# A helical minibinder against 3-keto-5-aminohexanoate cleavage enzyme

The target, 3-keto-5-aminohexanoate cleavage enzyme from Alphaproteobacteria: MKESIMTAPCIITVAITGSLPTKADNPAVPITIAEQVESTQEAFEAGATLAHCHVRKDDGTPTSDPERFARLMEGLRKHCPGMIVQLSTGGRSGAGRERGGMLPLKPDMASLATGSVNFPTRVYDNSPDLVGWLAEDMLTYDAKPEVEAFDLSMIFKAVEMASADQIRGPLHVQFVMGVKNAMPVDRSTFEFYVSTLKRLAPDATWTGAGIGKDQITLNHWSLELGGHCRTGLEDNVRLDRRTLAPSNAALVQRVVDLCEQYDRRPASVAEARSLLSLPAAA

The starting binder, 64 residues long: MTELERRFVRQLARLKRRRARENGVDPSPYTDESMEEMYENADDEQLMELYMFYADDIDDDFWF

The two are predicted to dock like this:
């Protein structure tokens, strides 16, 4: 029997840095490894239990350098004990092995897009071969995927892959809303995503994700419908139109404050790991 | 780049310089040329962020 929408815990993901936001957009965006660790620790203390991570070169530009990921993971394991560490495998189409090059570090989770998206000027290419290769590497290194679903077909694909043991179950899906030429931030569409996943994979967990002004909207909808939340400076640098978010922790606190409205509460580390079928913290 | 894309990127450069000044950050890296180079070399995740994260601050003509 399902109790998830009453007093159920909510896993709060903090997406700390991303690949494009800079200190020009908001001085609180953490760029260096030290800044990322400090910002994540503050977010962890506020109630986040999952960190979605990108790394940057010293000049602030994005990188997929496994050594920088290793340094970030080391800092997070020391200062955020038990926090789930998710490394991004998002990167350039055609990067091949570089997109998964951090997986030998054995993060708790990694992102996996299960289909391609027609951006306005080019295709975000997640070909069947690439999806399969990354999924296979995630099994090899025991990283649980967070499936990034930009459209309904990608939910069906994820279910098929889990059913075929191509990704580690139970399934966890992030509904990414608002991407141009994919699915808009629309309540009826969101409800259909949730109901479809529950019908196809009743044991699956899920997170709703929105960008910019839509971040808080998706936090409300996710809490209301029994899902989990994503926040952080990667996706949104503002508290509102006039106010920059002062930190990742402030964005996390906003989600924590919303939980009570929906009879939810922030998940503890133990709860988050159990819900995602991850090993208990060492 | 198309002329429409060039206009979009130059609007983005102006936005980044304005934000840098407002936030006490050096605006000099965000030239039209440097932002055009970033756009041409952007990976798919950066383009996703551009289309989603900055869309409300940039002229809608680019999108259609």
């Amino acid at each position: 029997m399902k109790e998830s929408i009453m007093t159920a815990p909510c896993i709060i993901t903090v997406a700390i840095t991303g690949s494009l936001p800079t200190k020009a957009d908001n001085p609180a965006v953490p760029i260096t490894i030290a800044e990322q660790v400090e910002s994540t620790q503050e977010a962890f203390e506020a109630g986040a239990t999952l960190a979605h991570c990108h790394v940057r070169k010293d000049d602030g530009t994005p990188t997929s350098d496994p050594e920088r990921f290793a340094r970030l993971m080391e800092g997070l394991r020391k200062h955020c004990p038990g926090m789930i560490v998710q490394l991004s495998t998002g990167g350039r189409s055609g990067a091949g092995r570089e997109r998964g090059g951090m997986l030998p570090l054995k993060p708790d989770m990694a992102s996996l897009a299960t289909g391609s998206v027609n951006f306005p000027t080019r295709v975000y290419d997640n070909s069947p071969d690439l999806v399969g290769w990354l999924a296979e590497d995630m099994l090899t290194y025991d990283a649980k995927p967070e499936v990034e679903a930009f459209d309904l077909s990608m939910i069906f694909k994820a279910v098929e892959m889990a059913s075929a043991d191509q990704i580690r179950g139970p399934l966890h899906v992030q509904f990414v809303m608002g991407v141009k030429n994919a699915m808009p931030v629309d309540r009826s569409t969101f409800e259909f995503y949730v109901s479809t996943l529950k019908r196809l994979a009743p044991d699956a967990t899920w997170t709703g994700a929105g960008i910019g002004k839509d971040q808080i909207t998706l936090n409300h909808w996710s809490l209301e419908l029994g899902g989990h939340c994503r926040t952080g400076l990667e996706d949104n640098v503002r508290l509102d139109r006039r106010t920059l978010a002062p930190s990742n922790a402030a964005l996390v606190q906003r989600v924590v404050d919303l939980c009570e409205q929906y009879d939810r509460r922030p998940a503890s580390v133990a709860e988050a790991r159990s819900l995602l079928s991850l090993p208990a913290a060492a | 780049m198309t002329e429409l894309e060039r206009r979009f990127v130059r609007q983005l450069a102006r936005l980044k310089r304005r934000r840098a000044r407002e936030n006490g950050v050096d605006p000099s890296p965000y030239t039209d040329e440097s932002m055009e180079e970033m756009y041409e070399n952007a990976d798919d995740e950066q383009l996703m962020e551009l289309y989603m994260f900055y869309a409300d601050d940039i002229d809608d003509d680019f999108w259609f």

The site consisted mostly of target loops, with a few strand residues. One loop carried target Ser19 through Pro27, and another stretch ran from Val117 to Tyr124. The target also presented nonpolar side chains such as Phe150, Val179 and Ile211, and charged ones such as Arg92, Glu148, Glu234 and Asp235. Binder helix 3 made most of the contacts, with additions from helices 1 and 2.

All structures and outcomes described here came from computation, and none was measured experimentally. Each mutant was built on the best design so far, called the incumbent, and compared with it.

## Helices 1 and 2 against the target loops

K16R/W63Y rendered the binder less potent in predicted binding. In the starting design, binder Lys16 on helix 1 hydrogen-bonded to target Thr22 and formed a salt bridge with target Asp25, while Trp63 in the binder's tail only grazed target Lys180. The mutant could not be placed reliably on the target, so its contacts offered no explanation, and neither substitution could be blamed alone.

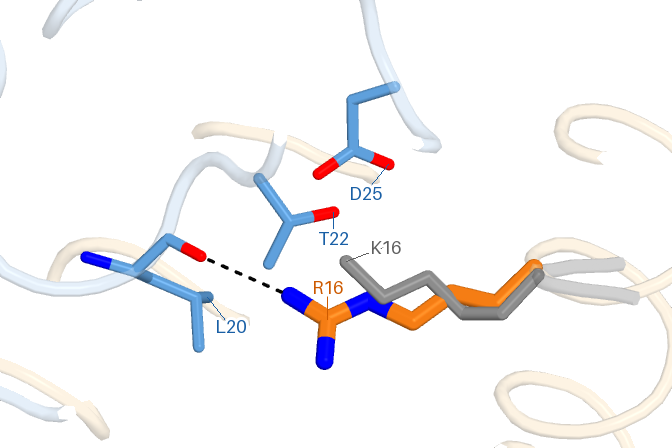
K16R is shown with the old side chain in gray, the new one in orange, and target Leu20, Thr22 and Asp25 in blue. In every panel, a dashed line is a polar contact in that particular model; the text counts only contacts that most of the models share.

Against the incumbent, Y39H likely lost on binding. Binder Tyr39, on helix 2, had hydrogen-bonded to target Thr121. The histidine bonded to target Arg122 instead, and the backbone of binder Ala42 lost its own bond to that arginine. The shorter side chain may have been unable to reach the threonine, and its new partner was apparently a poor exchange.

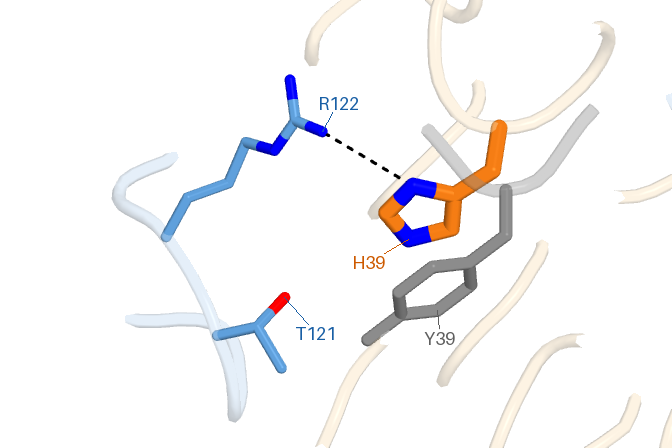
Y39H is shown beside target Thr121 and Arg122.

K16R was then evaluated alone, and it gave a looser predicted binder than the incumbent. Arginine kept the salt bridge with target Asp25, but hydrogen-bonded to the backbone of target Leu20 in place of Thr22. Since the charge was conserved, the loss suggested that lysine's reach and small tip fitted this loop better. The starting design remained the incumbent.

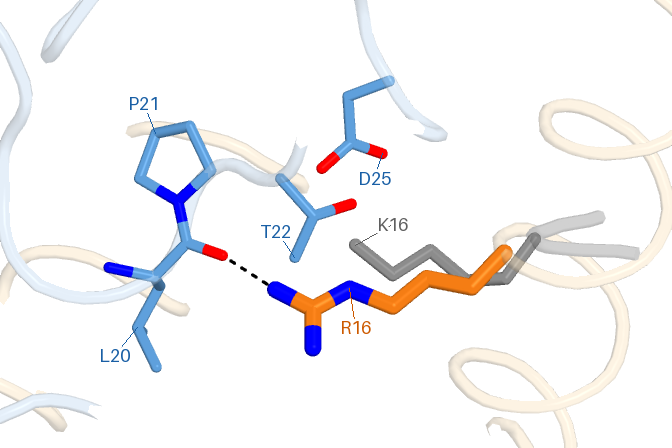
K16R is shown with target Leu20, Pro21, Thr22 and Asp25.

## Helix 3 and the surface around target Arg122

When D44N/E45K was applied, modelled binding strengthened greatly. Both positions lay at the start of helix 3. Binder Glu45 had hydrogen-bonded to target His54, but sat near the like charge of target Glu234. Lys45 instead formed a salt bridge with target Glu148 and lay against Gly90 and Tyr124. Binder Asp44 had bonded to target Ser93, whereas Asn44 nestled against target Phe119, Arg122 and Val123 and bonded to the Val123 backbone.

Replacing two acids with an amide and a base plausibly suited this acidic part of the target, although the gain could not be divided between the substitutions. Both were carried forward in the new incumbent.

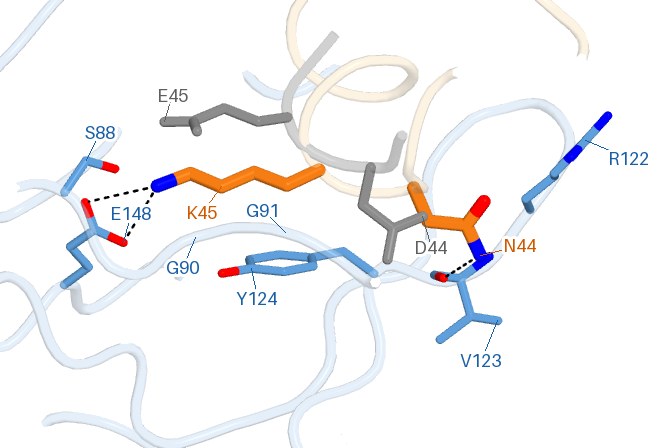
D44N/E45K is shown among target residues including Gly90, Arg122, Val123, Tyr124 and Glu148.

The Y51I mutant's predicted affinity sank far below that of the incumbent. Binder Tyr51, on helix 3, had rested across target Phe119, Pro120 and Thr121. Isoleucine kept the phenylalanine and proline contacts but missed the threonine, and binder Glu5 lost its hydrogen bond to that same residue. A short, branched side chain probably could not cover this surface as the flat ring had.

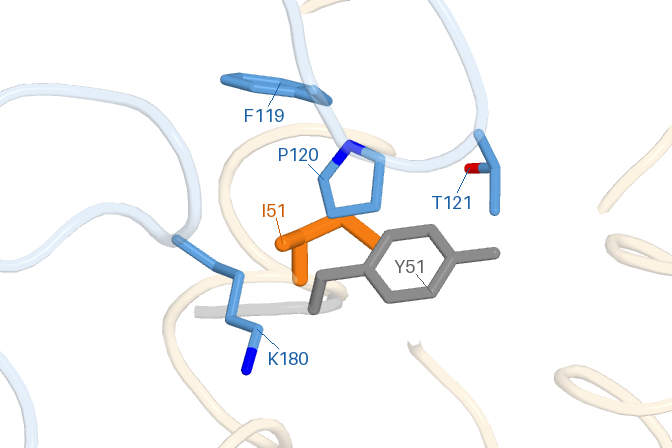
Y51I is shown with target Phe119, Pro120, Thr121 and Lys180.

The binder was next modified through A20F/K45E, and its computed affinity fell sharply. Binder Ala20 on helix 1 had touched target Ala24, and binder Lys45 had paired with target Glu148. No dependable arrangement emerged for the mutant. Returning an acid to position 45 could have restored repulsion, and phenylalanine could have crowded the loop, but the two effects were not separated.

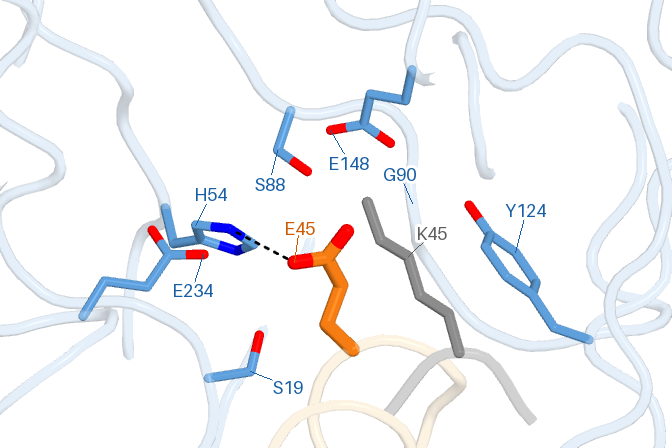
K45E is shown among target residues including His54, Tyr124, Glu148 and Glu234.

E5Q was predicted to make the binder far less potent at binding. In the incumbent, Glu5 on binder helix 1 hydrogen-bonded to target Thr121 and formed a salt bridge with target Arg122. The mutant's placement was uncertain, leaving no new contacts to inspect. Because glutamine has nearly the shape of glutamate but no charge, the result pointed to the salt bridge as important.

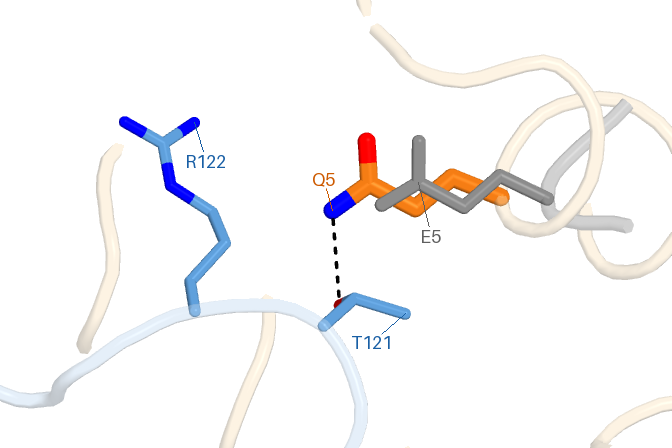
E5Q is shown next to target Thr121 and Arg122.

Against the incumbent, N44G/Q46E lost heavily on predicted binding. Glycine gave up the close packing of binder Asn44 and its bond to the target Val123 backbone, and may also have loosened helix 3 by making the chain more flexible. Binder Gln46 had only brushed the target, whereas Glu46 gained a salt bridge with target Arg92. However, binder Asn41 and Asp43 lost their hydrogen bonds to that arginine. The new ion pair evidently did not offset the accompanying losses.

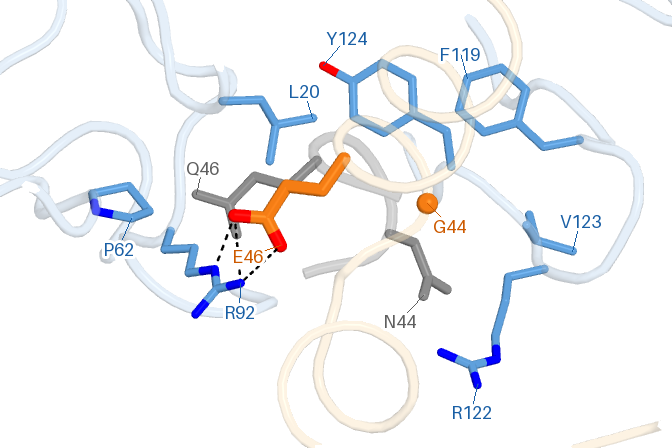
N44G/Q46E is shown with target residues including Arg92, Phe119, Arg122 and Val123.

## Around target Leu20, Asp25 and Ile211

K16Q/Y54H was evaluated next, giving a much looser modelled binder than the incumbent. Binder Lys16 and Tyr54 had converged on target Asp25 from helices 1 and 3, offering a salt bridge and a hydrogen bond respectively. The mutant had no trustworthy bound structure. Removing the charge from one partner while shortening the other may have released this loop, though their individual costs stayed unknown.

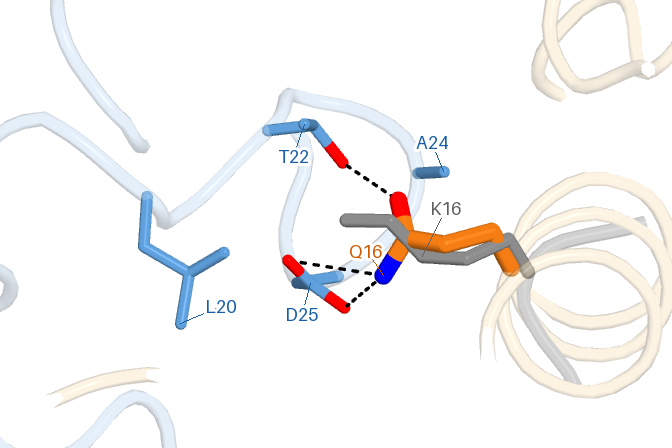
K16Q is shown beside target Leu20, Thr22, Ala24 and Asp25.

With L50S/A55M applied, binding was expected to persist about unchanged. On helix 3, binder Leu50 had leaned on target Leu20, which the serine scarcely reached. Binder Ala55 had grazed target Lys180, and methionine found no lasting partner. Elsewhere, binder Asn44, Glu49 and Tyr54 gained hydrogen bonds while Tyr39 and Asn41 lost theirs. Either these positions were tolerant or the changes cancelled, and the pair was not retained.

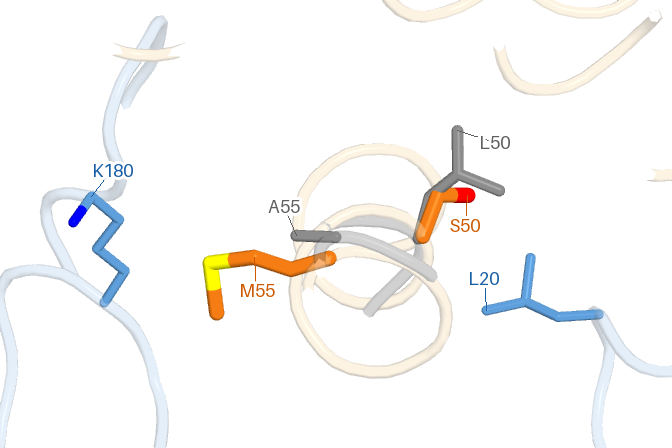
L50S/A55M is shown with target Leu20 and Lys180.

The computed affinity of L47F/M52K dropped far below the incumbent's. At binder position 47, phenylalanine touched target Phe119 and Arg122 just as leucine had. Farther along helix 3, binder Met52 had lain against target Gly178, Val179 and Ile211. Lysine kept only Ile211 of these, and gained a salt bridge with target Asp235 while approaching the like charge of target Arg230. Binder Glu5 also lost its bonds to target Thr121 and Arg122. Placing a charge on a largely nonpolar patch was a plausible cost, but so was crowding by the larger Phe47.

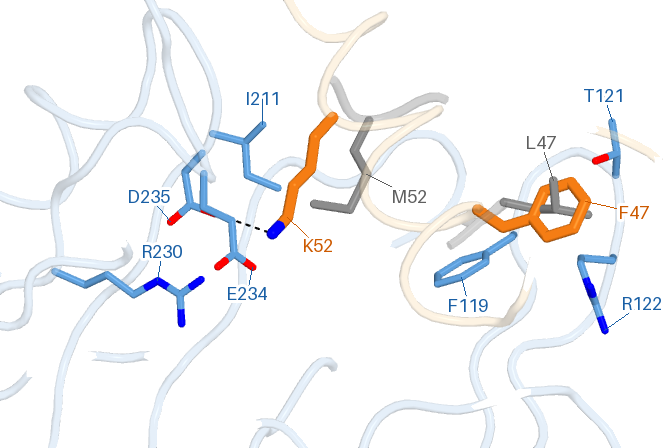
L47F/M52K is shown among target residues including Phe119, Arg122, Ile211, Arg230 and Asp235.

When the binder was modified through N44V/F53W, its predicted affinity fell steeply. Binder Val44 touched target Tyr124 but lacked the asparagine's bond to the target Val123 backbone. On helix 3, binder Phe53 had contacted target Pro21, Ile211 and Asp235. Tryptophan left Asp235 and added target Leu20 and Val237. The missing amide, the bulkier ring or both could have been responsible, and broader nonpolar contact did not rescue the pair.

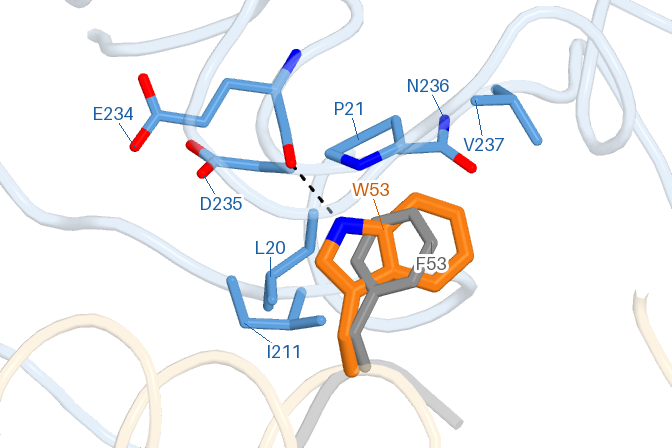
F53W is shown with target residues including Leu20, Pro21, Ile211, Asp235 and Val237.

## Helix 3 and its junction with helix 2

Y51R rendered the binder far less potent in modelled binding. The ring of binder Tyr51 had covered target Phe119, Pro120 and Thr121, and with arginine the complex could not be predicted with confidence. Taken with Y51I, this suggested that the surface favored an aromatic ring, since neither a branched nonpolar side chain nor a long charged one could stand in for it.

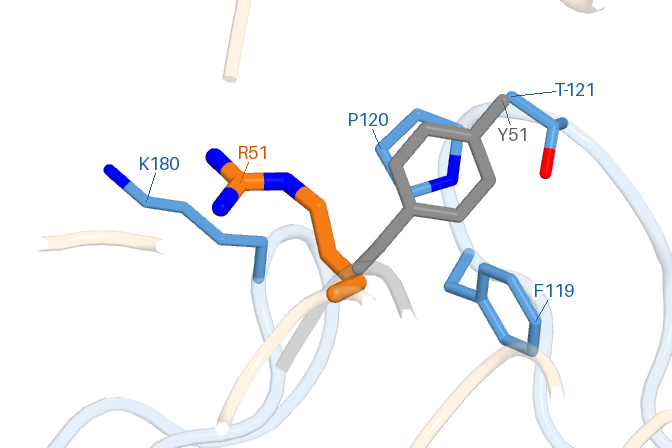
Y51R is shown beside target Phe119, Pro120, Thr121 and Lys180.

Against the incumbent, N41D was predicted to lose on binding by a wide margin. Binder Asn41, at the end of helix 2, had bonded through its backbone to target Arg92. Aspartate made no stable contact, and binder Tyr39 and Asp43 lost hydrogen bonds, while binder Ala42 and Asn44 gained bonds to target Arg122. These contacts did not explain so large a drop, because L50S/A55M had shed the same Tyr39 and Asn41 bonds with little net effect.

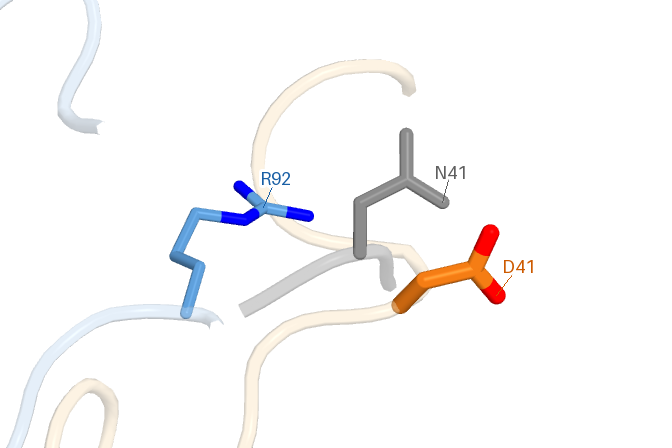
N41D is shown with target Arg92.

F53L was evaluated, and the result was a tighter predicted binder than the incumbent. Leucine preserved the phenylalanine's contacts with target Pro21, Ile211 and Asp235 and added target Leu20. Binder Gln46 gained a hydrogen bond to target Ser19, and binder Tyr54 gained one to the target Leu20 backbone, although losses included the salt bridge from binder Asp56 to target Lys213. The smaller side chain may have let helix 3 settle more closely against the loop. F53L was kept.

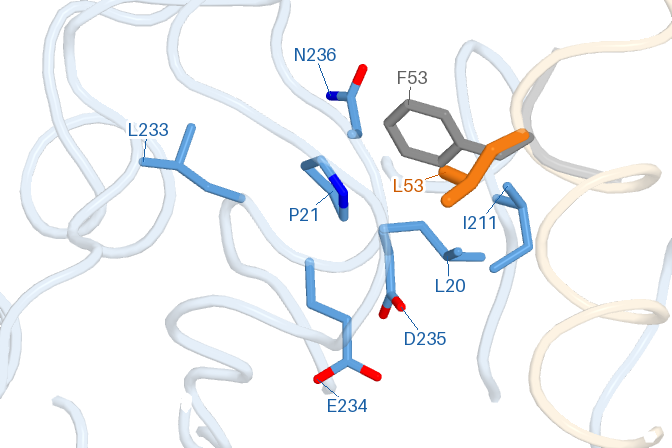
F53L is shown among target residues including Leu20, Pro21, Ile211 and Asp235.

## The whole interface

The best design carried D44N/E45K/F53L. Its interface was modelled with confidence, and it was predicted to bind far better than the start.

Its sequence: MTELERRFVRQLARLKRRRARENGVDPSPYTDESMEEMYENADNKQLMELYMLYADDIDDDFWF

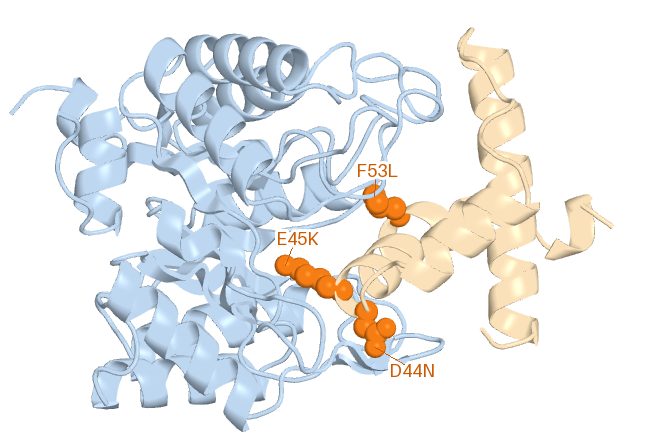
The final complex is shown with the target in pale blue, the binder in pale orange, and the side chains changed by D44N/E45K/F53L as orange spheres.

The predictions favored an interface carried by binder helix 3. At its start, they preferred a neutral amide at 44, bonding to the target Val123 backbone, together with a positive charge at 45 facing target Glu148. Farther along, they favored tyrosine at 51 over target Phe119 to Thr121, and a medium-sized aliphatic side chain at 53 between target Pro21 and Ile211. Binder Leu47, Met48 and Met52 supplied further nonpolar packing, though none was tested alone. Around this core, the preferred polar anchors were an acid at binder position 5 for target Arg122, lysine at 16 alongside Tyr54 for target Asp25, and tyrosine at 39 for target Thr121.

The predictions argued against neutralizing binder Glu5, replacing Lys16 with arginine or Tyr39 with histidine, removing the ring at 51, and placing aspartate at 41. On the weaker evidence of paired substitutions, they also disfavored an acid at 45, loss of the amide at 44, lysine at 52 and extra bulk at 53.